# Fitting a Minibinder to a DUF151 Protein

A tryptophan on one of the target's helices offers a binder both a broad aromatic face and a hydrogen bond donor. Methionines, arginines and a leucine surround it, and the site continues across neighboring strands and loops. The target is a DUF151 domain-containing protein from Actinomyces, possibly just one domain of it.

Target sequence: MRPMHLVGIRSTAASTGLVAILVEAGGPGMVAIPVTAREGLVLSEPGPSTQPGWVGVLARSVQMLGGSILQIRLGVDADARLVCGLTLADRDEHGEVGEIPCAPGDALVLAGALDRPILASETLLRLRGVDLGEQTMHERMARWRRSLATAIPDDPPAR

Starting design, a 63-residue minibinder: MITKLELVDLMEEWFEKIQSGEFTEGDLREMERILDKVKDDPDYREMAKDLIILLVLWEYKNR

Here is the predicted structure of the unmutated complex.
């Protein structure tokens, strides 16, 4: 599992779709996690006015039952679909006692509100992530130029 | 509207500036302006994603 930082919310193309941009702490990996417009607002402006009420209810409920929310874990299932879990700890234990499935947007909101770690599996980063390393980025840029060389150009010659 | 060839030229220039540490606030404003211009055009969808990746790369290198 790799620690991730939320670095921002970006608008995707012609839809109102948003993605949360997570970057691997100390590593070159990034991943974009789809979120709703409401989730994007909460994540970009954390505070009482944007925080959903369910967050507090969940956190207090776990605490009253003798547990805590440790972290969220982002991964992929067998079909490479994005999945997420909340890890829980027992008040009397020093480690994880279980994991609950959670929608990724809800999990990100919860992690931000409770100031809990966001982790990503190595498989998620490999299958759905972007490597920001110099050679990989160089190849990305070069691929665009090659793509134009094999198609009819949209940029007319000096006419 | 910026042509695809013009955008490829800019993306390569911006990438090189980010890598060399020569990327300026002026470059950032121009990159964001171009991104806003193309992000809603389906013909530029994949290039707009790579523009966002370049912005993330710059933020990552300037932490």
């Amino acid at each position: 599992m790799r620690p991730m930082h939320l670095v921002g919310i970006r608008s995707t193309a012609a839809s109102t779709g948003l993605v949360a941009i997570l970057v691997e702490a100390g590593g070159p990996g990034m991943v974009a996690i789809p979120v709703t417009a409401r989730e994007g607002l909460v994540l970009s402006e954390p505070g009482p006015s944007t925080q959903p009420g369910w967050v507090g209810v969940l956190a207090r409920s776990v605490q009253m039952l003798g547990g805590s929310i440790l972290q969220i874990r982002l991964g992929v299932d067998a079909d490479a679909r994005l999945v997420c879990g909340l890890t829980l700890a027992d008040r009397d234990e020093h480690g994880e006692v279980g994991e609950i499935p959670c929608a990724p947007g809800d999990a990100l909101v919860l992690a931000g509100a409770l100031d809990r770690p966001i982790l990503a599996s190595e498989t998620l980063l490999r299958l759905r992530g972007v490597d920001l390393g110099e050679q990989t980025m160089h190849e990305r840029m070069a691929r665009w130029r090659r793509s134009l060389a094999t198609a009819i150009p949209d940029d007319p010659p000096a006419r | 509207m910026i042509t695809k060839l013009e955008l490829v030229d800019l993306m390569e220039e911006w990438f090189e500036k980010i890598q060399s540490g020569e990327f300026t606030e002026g470059d950032l404003r121009e990159m964001e302006r171009i991104l806003d211009k193309v992000k809603d055009d389906p013909d530029y969808r994949e290039m707009a994603k790579d523009l966002i990746i370049l912005l993330v790369l710059w933020e990552y290198k300037n932490r």

Every structure and binding outcome here is computed, and none is measured.

The binder's first helix lies along the target helix that carries the tryptophan, W144. Its third helix runs from W144 to the target's strand residues R10, I21 and V23. Each variant is made from the working design, the best so far, and compared with it.

## The strands and their adjoining loops

Could you check whether K39I with E59N gives the target a stronger partner than the starting design?

No, a far weaker one is predicted, and both mutations are dropped. The binder's K39 only grazes target S11 and A13, while its E59 forms a salt bridge with target R10. Neutral asparagine cannot supply that charge pairing, a plausible cost, but the variant cannot be placed reliably on the target and neither mutation can be singled out.

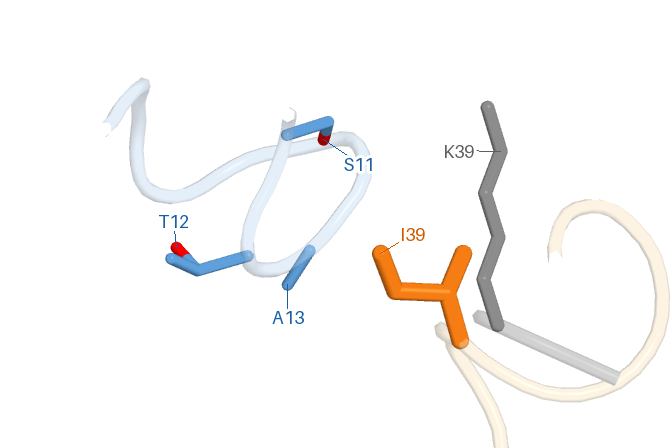
K39I, with the old side chain in gray, the new one in orange and target residues S11, T12 and A13 in blue. Only one of the repeated predictions is pictured each time, with dashes for its possible hydrogen bonds; a bond that most other predictions lack is treated as absent in the text.

Is the Y60K variant likely to gain or lose affinity for the target?

It is likely to gain affinity, and it becomes the working design. Tyrosine rests against target V23 and hydrogen bonds to the backbone of target G27. Lysine keeps the G27 bond, and the binder's R63 now settles against target H5. A slender, flexible donor may suit this loop's backbone better than a rigid ring does.

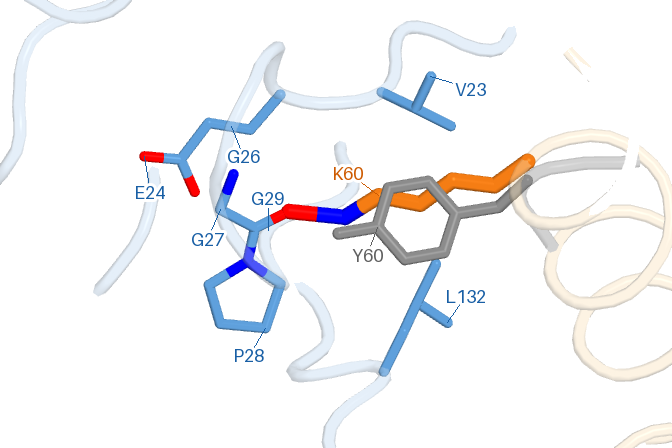
Y60K, shown with target V23, E24, G27 and P28.

## The tryptophan helix and the G27 loop

How does L5I with V8L change binding to the target?

The pair boosts predicted binding, and both are carried forward. Binder position 5 touches target L148 before and after. At position 8, leucine keeps valine's contacts with target W144, R145 and L148 and also reaches M141, perhaps filling the space better, though this variant cannot divide the credit.

Elsewhere, binder E12 gains contact with target M141, F15 with target E134, and K60 with the backbone of target E24. Binder I53 and L57 ease away from target M30 and M137, respectively.

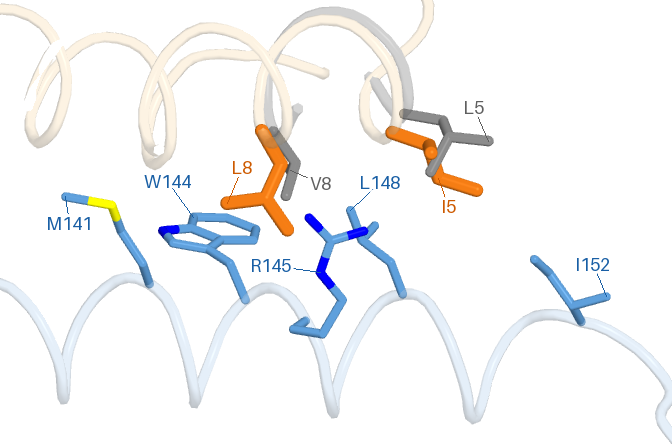
L5I and V8L, shown with target M141, W144, R145 and L148.

Does F15Y with R63Q give the target a stronger partner than the working design?

No, the prediction is a weaker one. Binder F15 lies against target E134, M137, H138 and M141, and tyrosine loses E134. Binder R63 leans on target H5 and V7, which glutamine only skims. The added hydroxyl, the shorter side chain at 63, or both could be responsible.

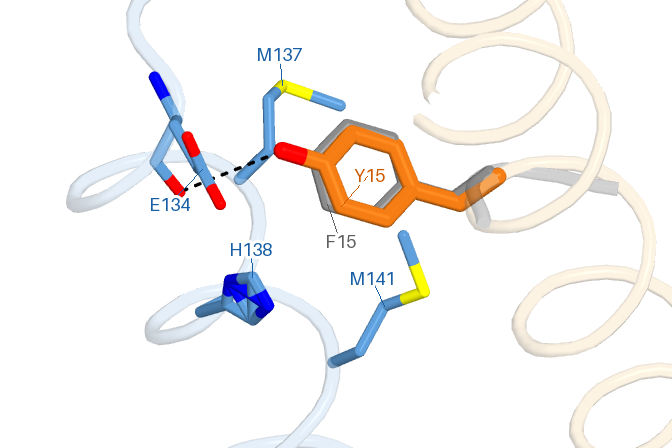
F15Y, shown with target E134, M137, H138 and M141.

Would you expect the K60R variant to gain or lose affinity?

It is likely to lose affinity. In the working design, K60 touches target V23 and hydrogen bonds to the backbones of E24 and G27. Arginine retains only G27, and binder R63 leaves target H5, although binder K39 gains a hydrogen bond to target S11. Since the charge is unchanged, the shape of the tip seems to matter.

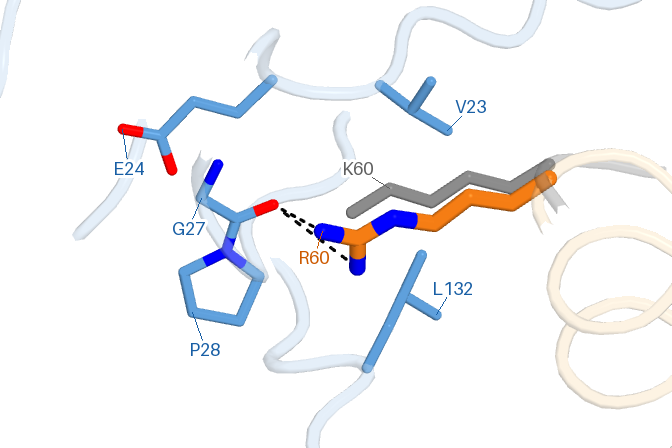
K60R, shown with target V23, E24 and G27.

What does K4Y do to binding?

It erodes predicted binding. The binder's lysine already touches target L148, and tyrosine keeps that contact while adding target D155. The contacts do not explain the loss, but they show that touching more of the target need not help.

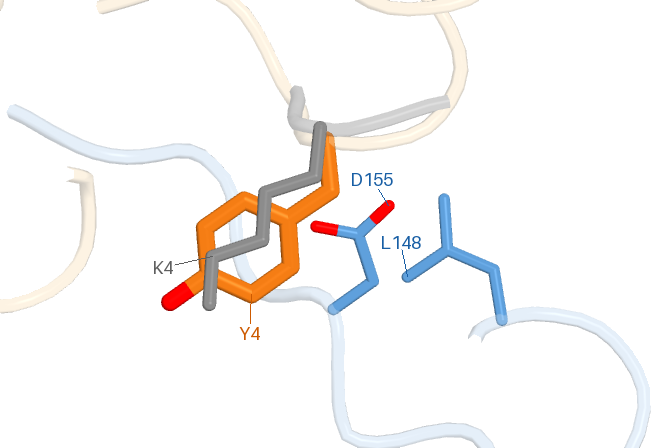
K4Y, shown with target L148 and D155.

Could you check whether M47L with K60Y makes a stronger partner for the target?

No, it makes a much weaker one as modelled. Binder position 47 stays against target W144. Restoring tyrosine at 60 keeps target V23 but forfeits the backbone bonds to E24 and G27, and binder R63 again leaves target H5. This agrees with the earlier preference for lysine, though M47L may share the blame.

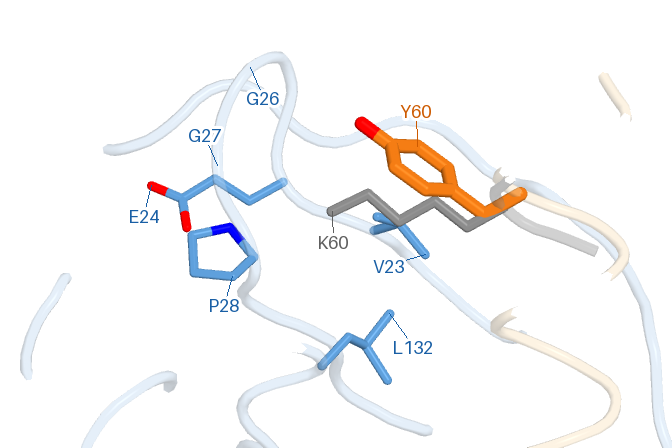
K60Y, shown with target V23, E24, G27 and P28.

Is affinity likely to rise or fall in the L8M variant?

It is likely to fall sharply. Methionine on the binder's first helix still meets target W144, R145 and L148 but misses M141. Binder I5, E12 and F15 also lose target L148, M141 and E134, respectively, while L57 regains target M137. Both side chains are hydrophobic, so leucine's branched shape may be what seats this helix.

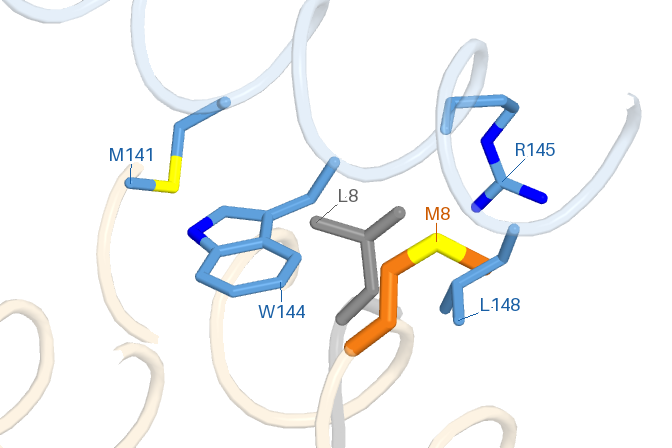
L8M, shown with target M141, W144, R145 and L148.

How does I5M with D40W change binding?

It leaves predicted binding about as is, so neither mutation is kept. Methionine takes over isoleucine's contact with target L148. In a binder loop, tryptophan at 40 presses on target A13, which aspartate only brushes. Both positions appear tolerant, unless opposing effects cancel.

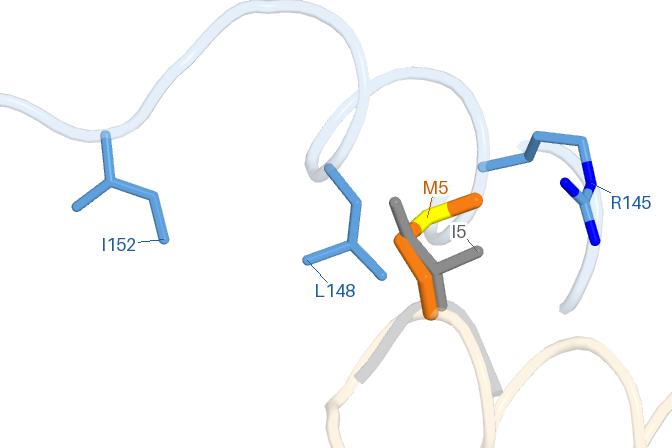
I5M, shown with target R145, L148 and I152.

Does K39D with K60H offer the target a stronger partner?

No, a far weaker one is expected, and no dependable bound arrangement emerges. Binder K39 starts with only a glancing contact to target A13, whereas K60 engages target V23, E24 and G27. Histidine is shorter and usually neutral, and aspartate reverses the charge at 39, so either mutation could contribute.

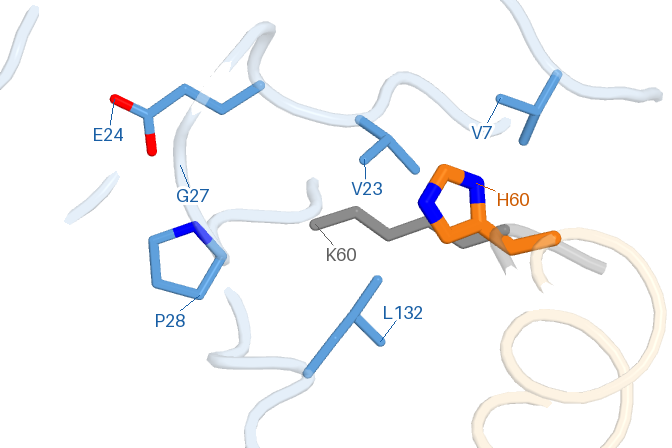
K60H, shown with target V7, V23, E24 and G27.

Is the L8N variant likely to gain or lose affinity?

It is likely to lose affinity. Of leucine's target neighbors M141, W144, R145 and L148, asparagine keeps only W144. Binder F15 loses target E134 and K60 loses its bond to target E24, although D50 and I53 now lie against target R140. A small polar amide is probably a poor match for this largely nonpolar patch.

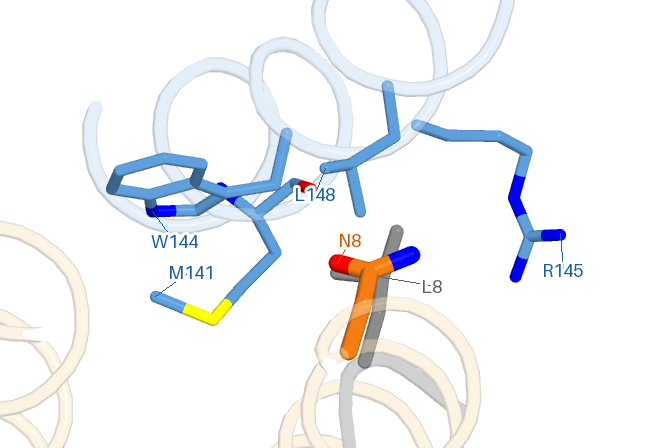
L8N, shown with target M141, W144, R145 and L148.

How does I5E affect binding to the target?

It leaves computed binding essentially unchanged, and the binder keeps I5. Glutamate touches target L148 just as isoleucine does, presumably through its carbon stem. Tolerance of a charge suggests that position 5 is partly exposed to water.

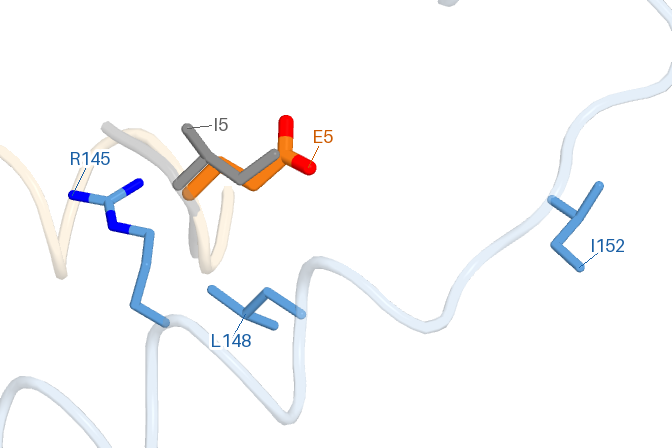
I5E, shown with target R145, L148 and I152.

## Around target L132, E134 and M137

Could you check whether L57I gives the target a stronger partner than the working design?

Yes, a stronger partner is predicted, and the mutation is carried forward. Leucine on the binder's third helix hardly reaches target L132 and M137, while isoleucine sits against both. Binder V56 also gains target L132, and I53 trades target M137 for R140. Moving the branch closer to the backbone seems to improve the fit without adding bulk.

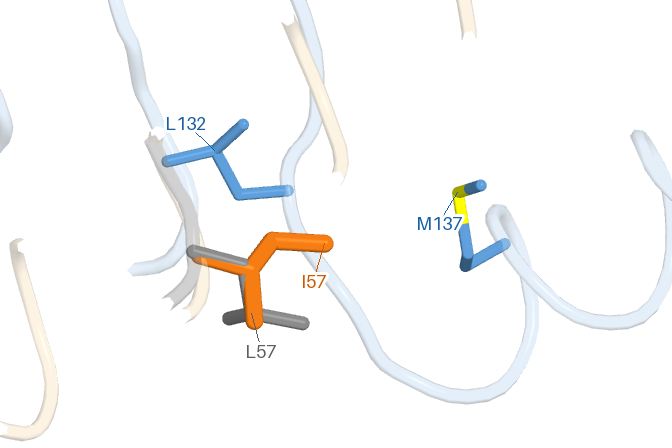
L57I, shown with target L132 and M137.

Would the Q19M variant be expected to gain or lose affinity?

Likely neither: predicted affinity holds, and Q19 stays. This glutamine on the binder's first helix hydrogen bonds to target E134, and methionine simply lies against the same residue. The bond may be worth little, or the new contact may compensate.

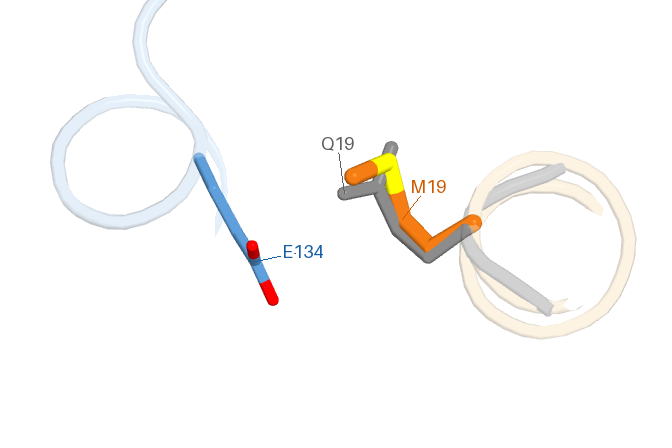
Q19M, shown with target E134.

What effect does Q19G with L54N have on binding?

The pair severely erodes predicted binding. Glycine gives up the bond to target E134, and asparagine keeps only a trace of leucine's contact with target M137. Binder I53 shifts from target R140 back to M137, and V56 loses target L132. A polar group at 54 is a plausible cause, but glycine can also destabilize a helix, and the effects are not separated.

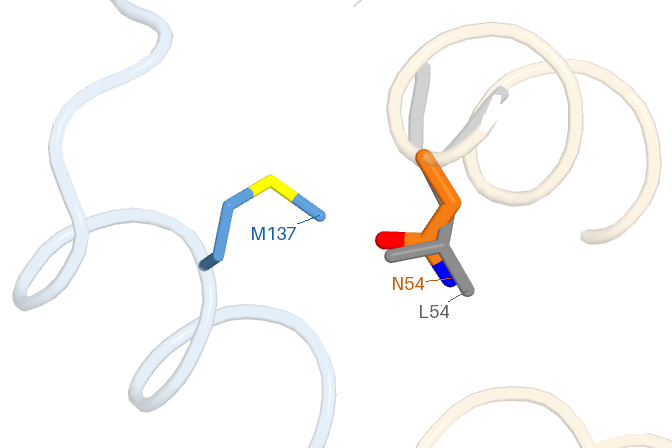
L54N, shown with target M137.

## From the R10 strand across to W144

Does I52F give the target a stronger partner?

Yes, the prediction is a stronger one, and F52 joins the working design. By this stage, isoleucine on the binder's third helix has no consistent target contact, whereas phenylalanine reaches target R10 and I21. Binder E32 gains a salt bridge with R10, and E59 meets target V7. An aromatic ring can lie flat against arginine while covering a hydrophobic neighbor, which may explain the gain.

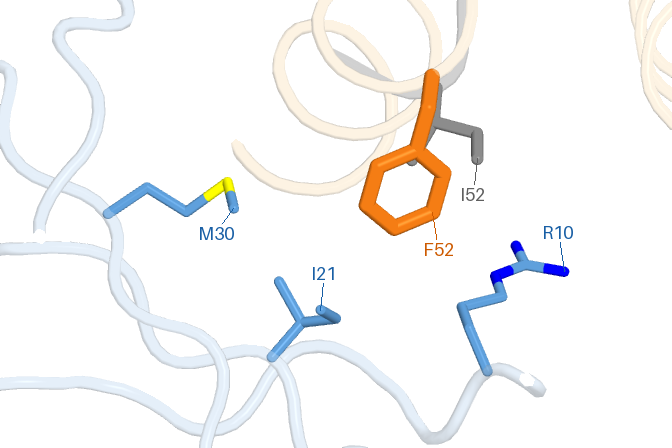
I52F, shown with target R10, I21 and M30.

Is the D40K variant likely to gain or lose affinity?

Probably neither: modelled affinity holds, and D40 remains. Aspartate in this binder loop only grazes target A13, and lysine makes no lasting contact. Indifference to a charge reversal suggests that the position contributes little.

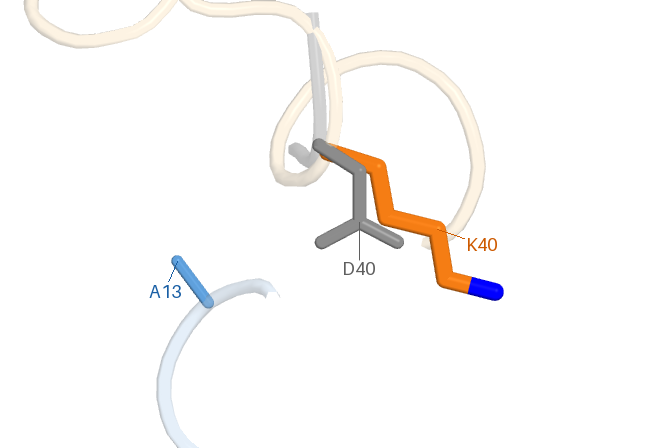
D40K, shown with target A13.

How does M11W with M47F change binding to the target?

The pair greatly erodes predicted binding and is discarded. Tryptophan at binder position 11 presses on target M137 and M141, which methionine only skims, and position 47 stays against target W144. However, binder I5 loses target L148, Q19 its bond to target E134, and E32 its salt bridge with target R10. One or both rings may crowd the interface and shift the binder.

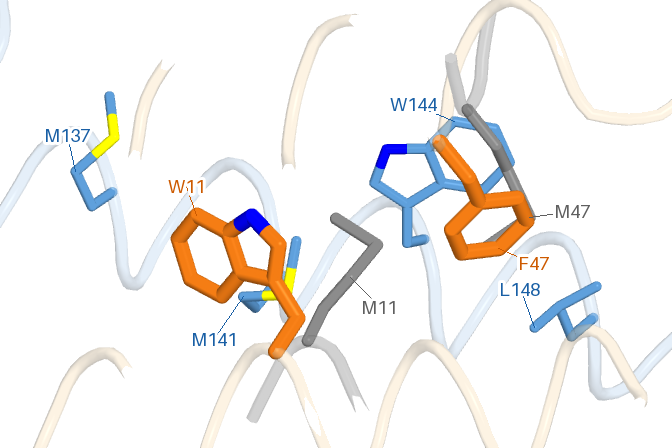
M11W and M47F, shown with target M137, M141, W144 and L148.

## The whole interface

The best design carries L5I, V8L, I52F, L57I and Y60K. It is predicted to bind far better than the starting design, with a confidently modelled interface.

Final sequence: MITKIELLDLMEEWFEKIQSGEFTEGDLREMERILDKVKDDPDYREMAKDLFILLVIWEKKNR

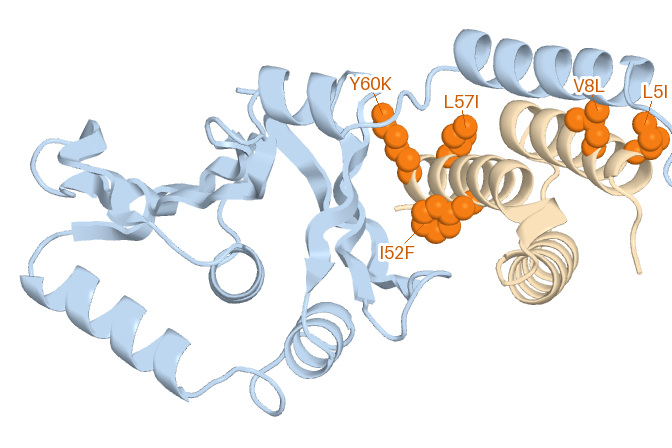
The final complex, with the target in pale blue, the binder in pale orange and the side chains that differ from the start as orange spheres.

Along the target's W144 helix, the predictions favor well-fitted hydrophobic side chains. Binder position 8 does best with leucine, spanning target M141 to L148, and position 57 with isoleucine, against target L132 and M137. Binder F15, M47 and L54 also cover this helix, though their replacements appear only in paired mutations. Binder D9 and E12 pair with target R145, while D50 pairs with target R140 and hydrogen bonds to W144; no variant replaces these acidic residues.

On the strands and loops, the predictions favor phenylalanine at binder position 52, against target R10 and I21, and lysine at 60, donating hydrogen bonds to the target backbone. Binder E32 and E59 complement the charge of R10. Positions 5, 19 and 40 appear more forgiving.

The predictions argue against methionine or asparagine at binder position 8, arginine or a ring at 60, tyrosine at 4, and aromatic residues at 11 and 47 together. At this target's sensitive positions, matching charge or hydrophobicity appears insufficient unless the shape also fits.